A binder for YneQ, a protein from Bacillales, faced a mixed chemical problem. The site combined aromatic and aliphatic side chains with acidic and basic ones, many on loops, so covering its nonpolar surface also meant accommodating nearby charges. The binder was a 118-residue nanobody.

Target sequence: MAFGIKKEELNLWKAVVASGEVALLTHYWYDERFPQYNTVTKAGCSNRQKLIRWGKSHGLKEEWLHERECFPHFDLIGKQEEEIVQIERKSNNAVLINGIK

Starting nanobody: EVQLQASGGGLVQPGGSLRLSCAASGIISYFFFESWYRQAPGKQREVVATIFGSGLAKYQDSVEGRFTISRDMAKNTVYLQMNSLKPEDTAVYFCNAFKGGGDEQDYWGQGTQVTVSS

The two are predicted to dock like this:
Amino acid sequence: MAFGIKKEELNLWKAVVASGEVALLTHYWYDERFPQYNTVTKAGCSNRQKLIRWGKSHGLKEEWLHERECFPHFDLIGKQEEEIVQIERKSNNAVLINGIK
Amino acid sequence: EVQLQASGGGLVQPGGSLRLSCAASGIISYFFFESWYRQAPGKQREVVATIFGSGLAKYQDSVEGRFTISRDMAKNTVYLQMNSLKPEDTAVYFCNAFKGGGDEQDYWGQGTQVTVSS
């Protein structure tokens, strides 16, 4: 179950994504089937091609993109989430909305 | 409405291989994760493998290295490639898909029997 997203953070994420920037929003998530995982990071951008290029730089495949919700995005979890968030903290190629991870 | 159809089970010798399929009707690439479970007679259902929307895969220790979970987005189908099968892999296998995004719902397919016997 997803939890711990502040309404202000979600709105900021949506605004940055809508402006055409890649934005990362991390939220707490728990499912007893995966007790080793406690966060998920949503990486989105209204510019689909920009998001695909960003994703490829992190080894994400275009077909992993979710397009049915408000904006195109990747849902990142586990080791993949940790590595990508750490890289982006140093590179500033994407906007990190919060600092949970 | 989401419907999952599991198939590909059968009888196989120890050391053999099978590929299970889980086809989802009308839905492509919006599940947060999809999993294969199995249940042997008299035992509780247990997760075998999971694939997340980002492509990350996770396996139960007893099957890691032998089983591979994968997804074909064009066919809206998740596969479980099962190699080096052992008698303890005998079970009914079920596929599961979890839809996140506010309406956190699990969907389950009907089981497909896998029997590993000499």

All structures were predictions, and every verdict on binding was computed from their interfaces rather than measured. Numbering ran sequentially along each chain, not by an antibody scheme. Each candidate added binder mutations to the best design so far, called the reference.

In the starting model, the binder's CDR1 residues Tyr30, Phe32 and Phe33 lay against target His66, Trp29 and Phe34, among others. CDR2 met target Phe34, Tyr37, Leu76, Ile77 and Gln80, while CDR3 reached Arg33 and the N-terminus.

## Candidate 1

L56D in CDR2 and D106T in CDR3 were together predicted to diminish binding. Binder Leu56 had rested against target Ile77, and binder Asp106 had formed a salt bridge with target Arg33. The variant could not be placed reliably. Putting a charge beside a nonpolar residue and removing an ion pair were both plausible costs.

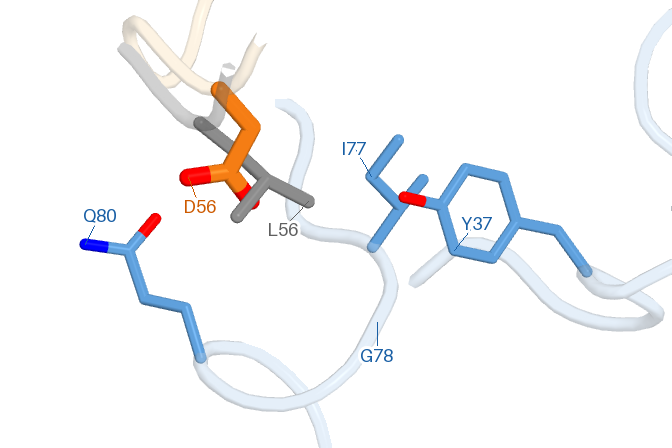
L56D near target Tyr37, Ile77 and Gln80, with the old side chain gray, the new one orange and target residues blue. Only one of the repeated predictions is pictured each time, with dashes for its possible hydrogen bonds; the text goes by what most predictions agree on, which may be fewer bonds.

## Candidate 2

With F33I and S35A in CDR1, predicted affinity fell. Binder Phe33 had packed against target Trp29, Arg33 and Phe34, whereas Ser35 only grazed that Phe34. No dependable pose emerged, but branched isoleucine probably replaced a flat ring poorly among aromatic neighbours.

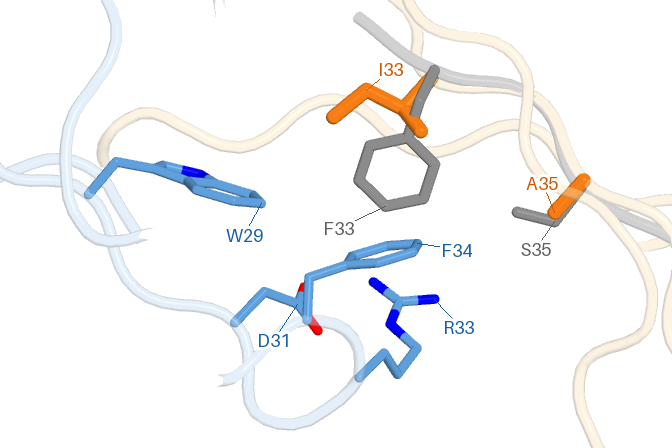
F33I and S35A overlaid on the reference pose, near target Trp29, Arg33 and Phe34.

## Candidate 3

G101D in CDR3 was predicted to boost binding. The glycine had merely brushed target Glu69. Aspartate formed salt bridges with target Lys42 and Arg68 and also packed against the arginine, suggesting that a carboxylate suited this basic patch. This candidate became the reference.

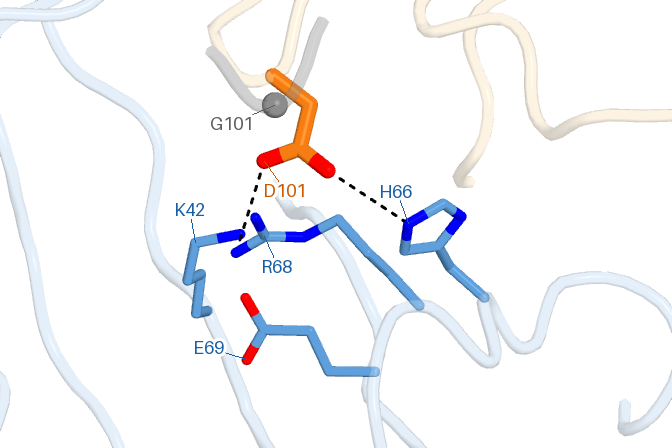
G101D beside target Lys42, His66, Arg68 and Glu69.

## Candidate 4

The pair F52V in CDR2 and E104I in CDR3 was expected to hurt greatly. Binder Phe52 had spanned target Phe34, Tyr37 and Ile77, while Glu104 hardly reached the target's N-terminus. The new pose was uncertain, though valine was probably too short to cover the same surface.

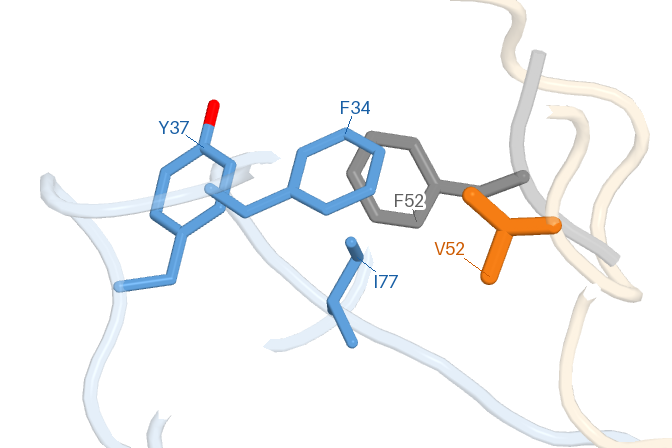
F52V beside target Phe34, Tyr37 and Ile77.

## Candidate 5

Combining F52Y, K58T and E104A gave what was expected to be a much weaker binder. Binder Lys58, in CDR2, and Glu104 had made only marginal contacts, so suspicion fell on position 52. Tyrosine kept the ring but added a hydroxyl, perhaps awkward near target Phe34 and Ile77. No trustworthy pose was available to check this.

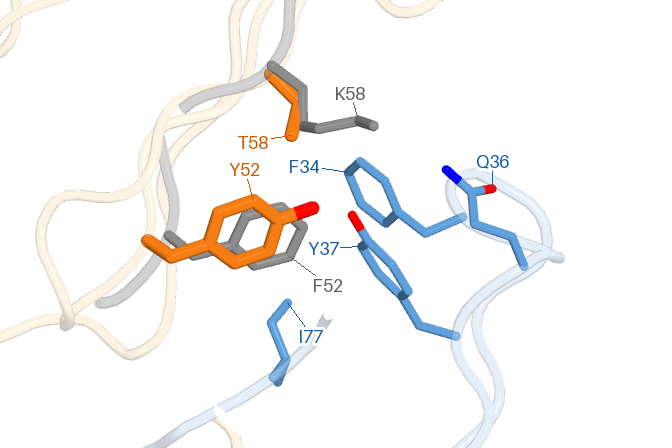
F52Y and K58T near target Phe34, Gln36, Tyr37 and Ile77.

## Candidate 6

G53D alone, in CDR2, was predicted to diminish binding. The glycine had scarcely touched target Trp64, and the variant had no reliable pose, so contacts did not explain the result. A carboxylate may have been unwelcome near target Asp75.

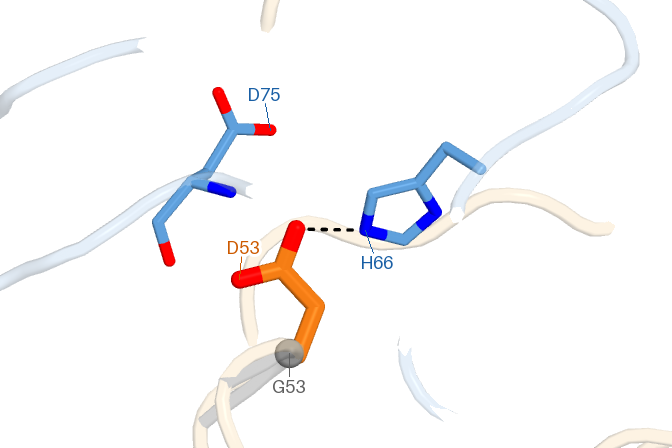
G53D near target His66 and Asp75.

## Candidate 7

After F33W, F52L and E104L, predicted affinity fell sharply. The two binder phenylalanines had shared target Phe34 and between them covered Trp29, Arg33, Tyr37 and Ile77. Enlarging one and making the other aliphatic may have spoiled that fit, but the model was too uncertain to show how.

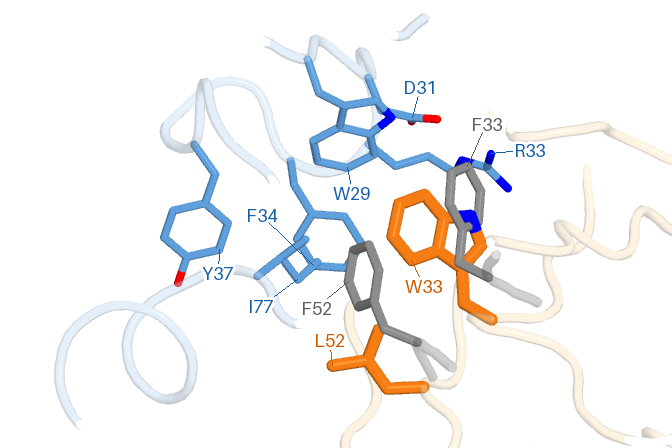
F33W and F52L among target Trp29, Arg33, Phe34, Tyr37 and Ile77.

## Candidate 8

Y30Q and G53Y were expected to hurt considerably. Binder Tyr30 had packed against target His66 and hydrogen-bonded to Asp75, and Gly53 had taken up almost no room. No credible pose resulted. Crowding by the large ring at 53 was one possible cause, inseparable here from the change at 30.

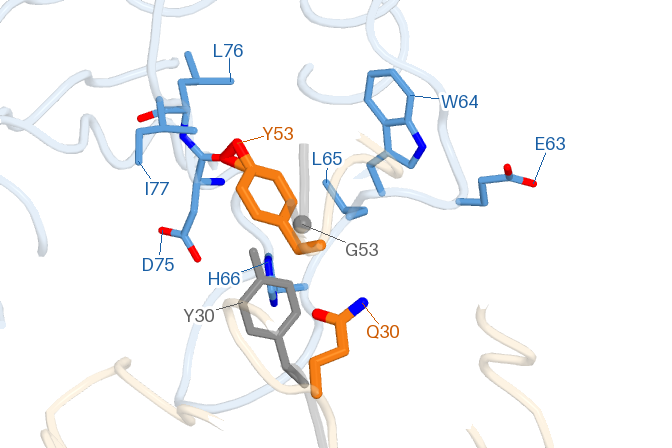
Y30Q and G53Y near target Trp64, His66 and Asp75.

## Candidate 9

The variant carrying Y30S and D101R was expected to be a weaker binder. It gave up the ring beside target His66 and reversed the charge that had paired with target Lys42 and Arg68. Repulsion was a reasonable inference, although the pose was unresolved.

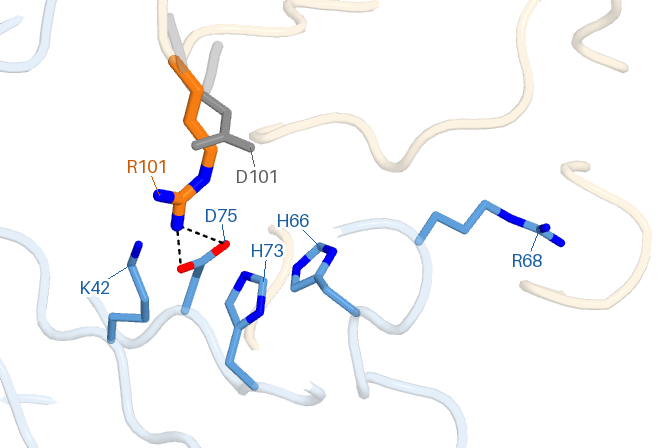
D101R near target Lys42, His66 and Arg68.

## Candidate 10

F33V with G53S was predicted to diminish binding greatly, and no convincing complex emerged. Binder Gly53 had contributed little contact, so the likelier cost was shrinking Phe33, the ring against target Trp29, Arg33 and Phe34.

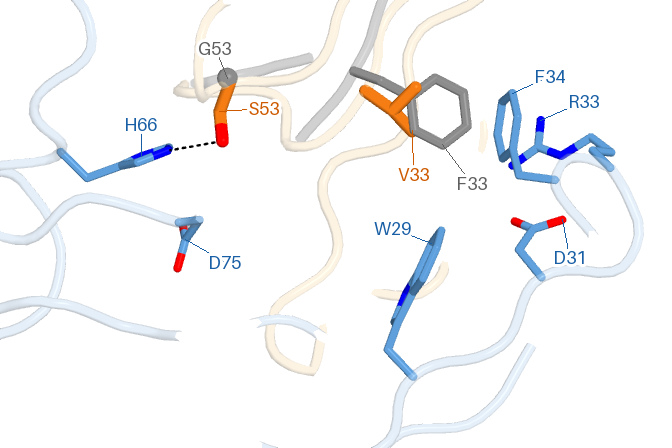
F33V and G53S near target Trp29, Arg33, Phe34 and His66.

## Candidate 11

Predicted affinity rose with Y30D and S54I. In CDR2, binder Ser54 had hydrogen-bonded to target Gln80. Isoleucine traded those bonds for packing against target Trp64, Leu76, Ile77 and Gln80, a largely nonpolar patch that plausibly preferred hydrocarbon.

Binder Asp30 lost tyrosine's packing and hydrogen bond, only skimming target His66, Glu67 and Arg68. Elsewhere, the binder's framework Tyr37 gained a hydrogen bond to target Arg33, and its Lys99 approached the like-charged target Arg68. Both mutations passed into the reference, their separate effects unknown.

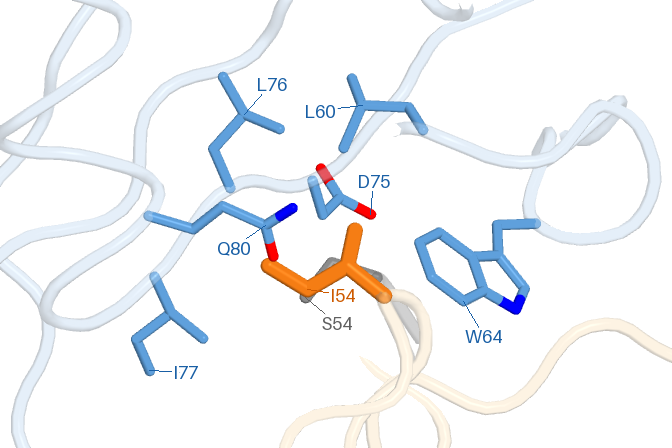
S54I beside target Trp64, Leu76, Ile77 and Gln80.

## Candidate 12

F33P, G55R and F98A brought a steep fall in predicted affinity. Binder Gly55 in CDR2 and Phe98 in CDR3 had only grazed target Trp64 and Arg33, respectively. Proline removed the well-packed ring at 33 and may also have distorted CDR1, though the variant's placement remained doubtful.

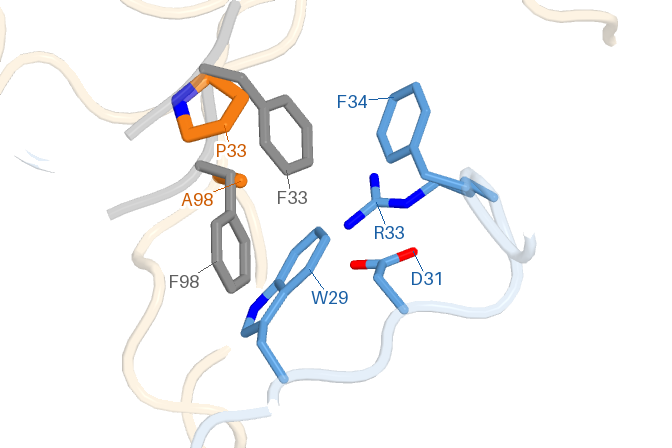
F33P and F98A overlaid on the reference pose, near target Trp29, Arg33 and Phe34.

## Candidate 13

Together, F52W, L56A and F98G were expected to hurt badly. Binder Phe52 and Leu56 had both packed against target Tyr37. Tryptophan may have fitted poorly where phenylalanine had sat, while alanine offered little surface. Without a dependable pose, the three effects could not be untangled.

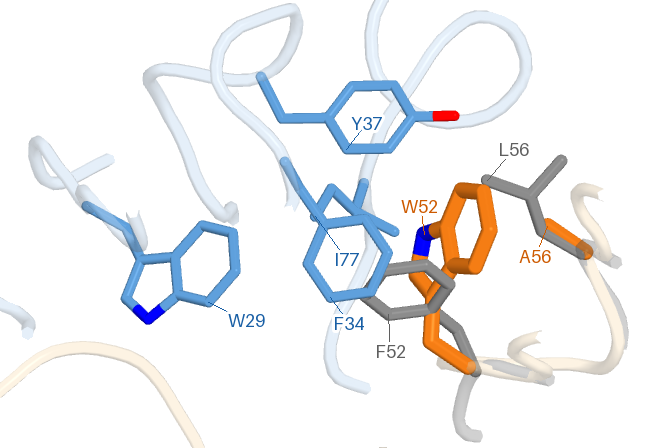
F52W and L56A overlaid on the reference pose, near target Phe34, Tyr37 and Ile77.

## Candidate 14

G100L and D106E, both in CDR3, were predicted to boost binding greatly. Binder Gly100 had made no consistent contact, whereas leucine packed against target Trp29 and Asp75. Glutamate preserved the salt bridge to target Arg33.

Binder Ile28, Ser29 and Phe98 also gained contacts with target Arg68, Glu69 and Trp29, respectively, and binder Lys99 no longer sat close to Arg68. Added packing and less repulsion probably both contributed, and the pair was carried forward.

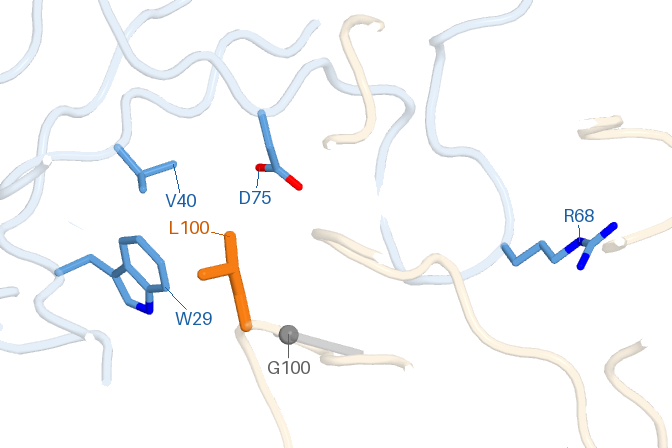
G100L beside target Trp29, Val40, Arg68 and Asp75.

## Candidate 15

D30S, G53S and K99R left predicted affinity about the same. In the reference, binder Asp30 had come to pack against target His66 and Arg68 and to hydrogen-bond to the backbone of Glu67 and Arg68. Serine kept only the His66 packing. Binder Ser53 gained a hydrogen bond to that histidine, while Arg99 brought positive charge near target Arg68. Gains and losses may have cancelled, and the reference stood.

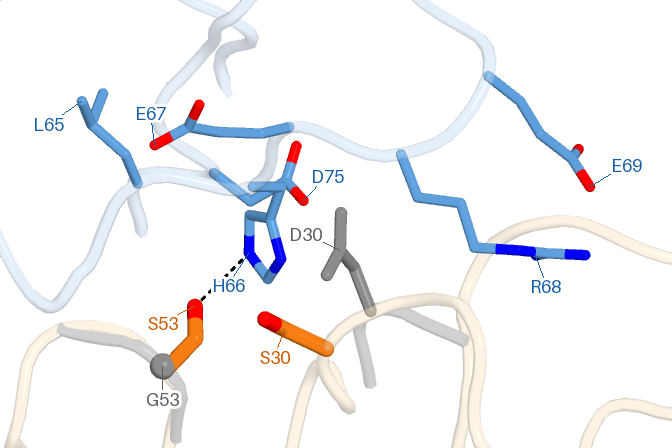
D30S and G53S near target His66, Glu67, Arg68 and Asp75.

## Candidate 16

The combination of G53S, K58V and K99R was expected to help. Binder Ser53 packed against target His66, and Val58 against target Tyr37, which lysine had only brushed. Binder Arg99 packed against target Arg68 despite their like charges. The recently gained contacts of binder Ile28, Ser29 and Phe98 disappeared.

This candidate became the reference. It differed from the previous one only in having Val58 and keeping Asp30, which pointed to one or both as its advantage.

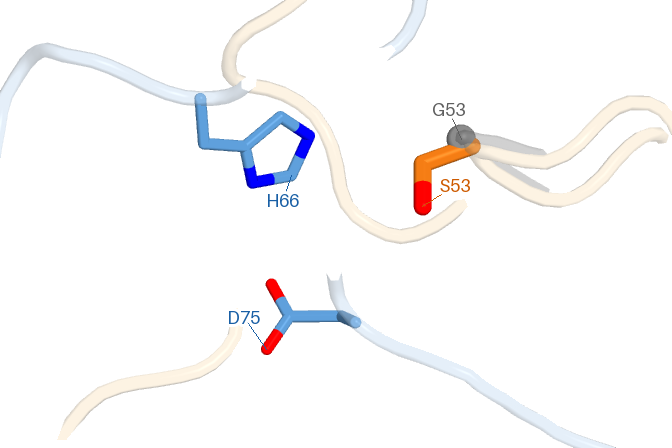
G53S beside target His66 and Asp75.

## Candidate 17

R99H in CDR3 made no clear difference to predicted binding. Histidine only grazed target Glu69, giving up both arginine's packing against target Arg68 and the like-charge encounter. These effects may have offset each other, and Arg99 was retained.

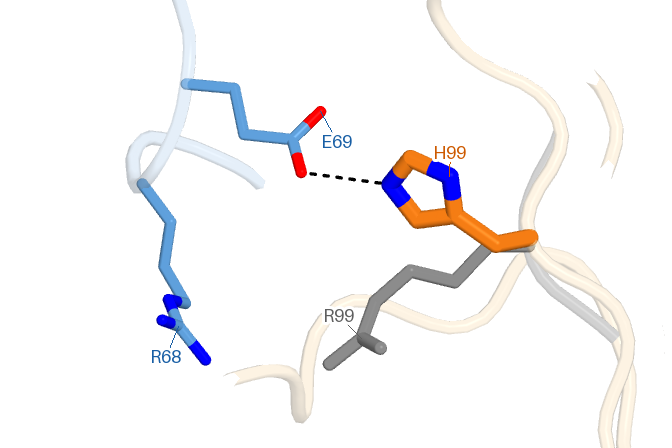
R99H near target Arg68 and Glu69.

## What the predictions favored

The best design was candidate 16, which had a confidently modelled interface and was expected to be a much stronger binder than the start. It carried Y30D, G53S, S54I, K58V, K99R, G100L, G101D and D106E.

Final nanobody: EVQLQASGGGLVQPGGSLRLSCAASGIISDFFFESWYRQAPGKQREVVATIFSIGLAVYQDSVEGRFTISRDMAKNTVYLQMNSLKPEDTAVYFCNAFRLDGDEQEYWGQGTQVTVSS

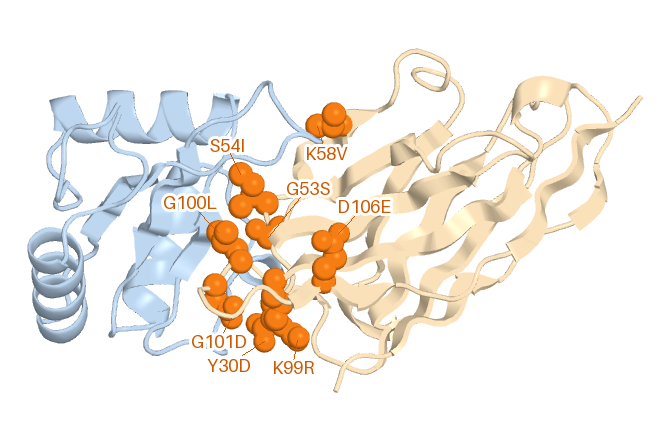
The final complex, with the target pale blue, the binder pale orange and side chains that differ from the start as orange spheres.

The predictions favored an aromatic core, with binder Phe32, Phe33 and Phe52 together covering target Trp29, Phe34, Tyr37, Val40 and Ile77. Every candidate replacing Phe33 or Phe52 lowered predicted affinity, even with another aromatic, although each carried other mutations too.

Around that core they favored aliphatic side chains: binder Ile54 against target Trp64, Leu76 and Ile77, and binder Leu56 and Val58 against target Tyr37. Leu100 arrived with the largest predicted gain, though its packing was not evident in the final model.

Acidic side chains suited the basic rim, with binder Glu106 paired to target Arg33 and binder Asp30 beside target Arg68. Asp101 improved predicted binding on its own, but ended near the like-charged target Glu69, so its original salt bridges were less certain.

Overall, the predictions favored keeping both phenylalanines, a small neutral residue at 53 and acids at 101 and 106, while avoiding aspartate at 53 and, more tentatively, bulk at 53, an acid at 56 or a positive charge at 101.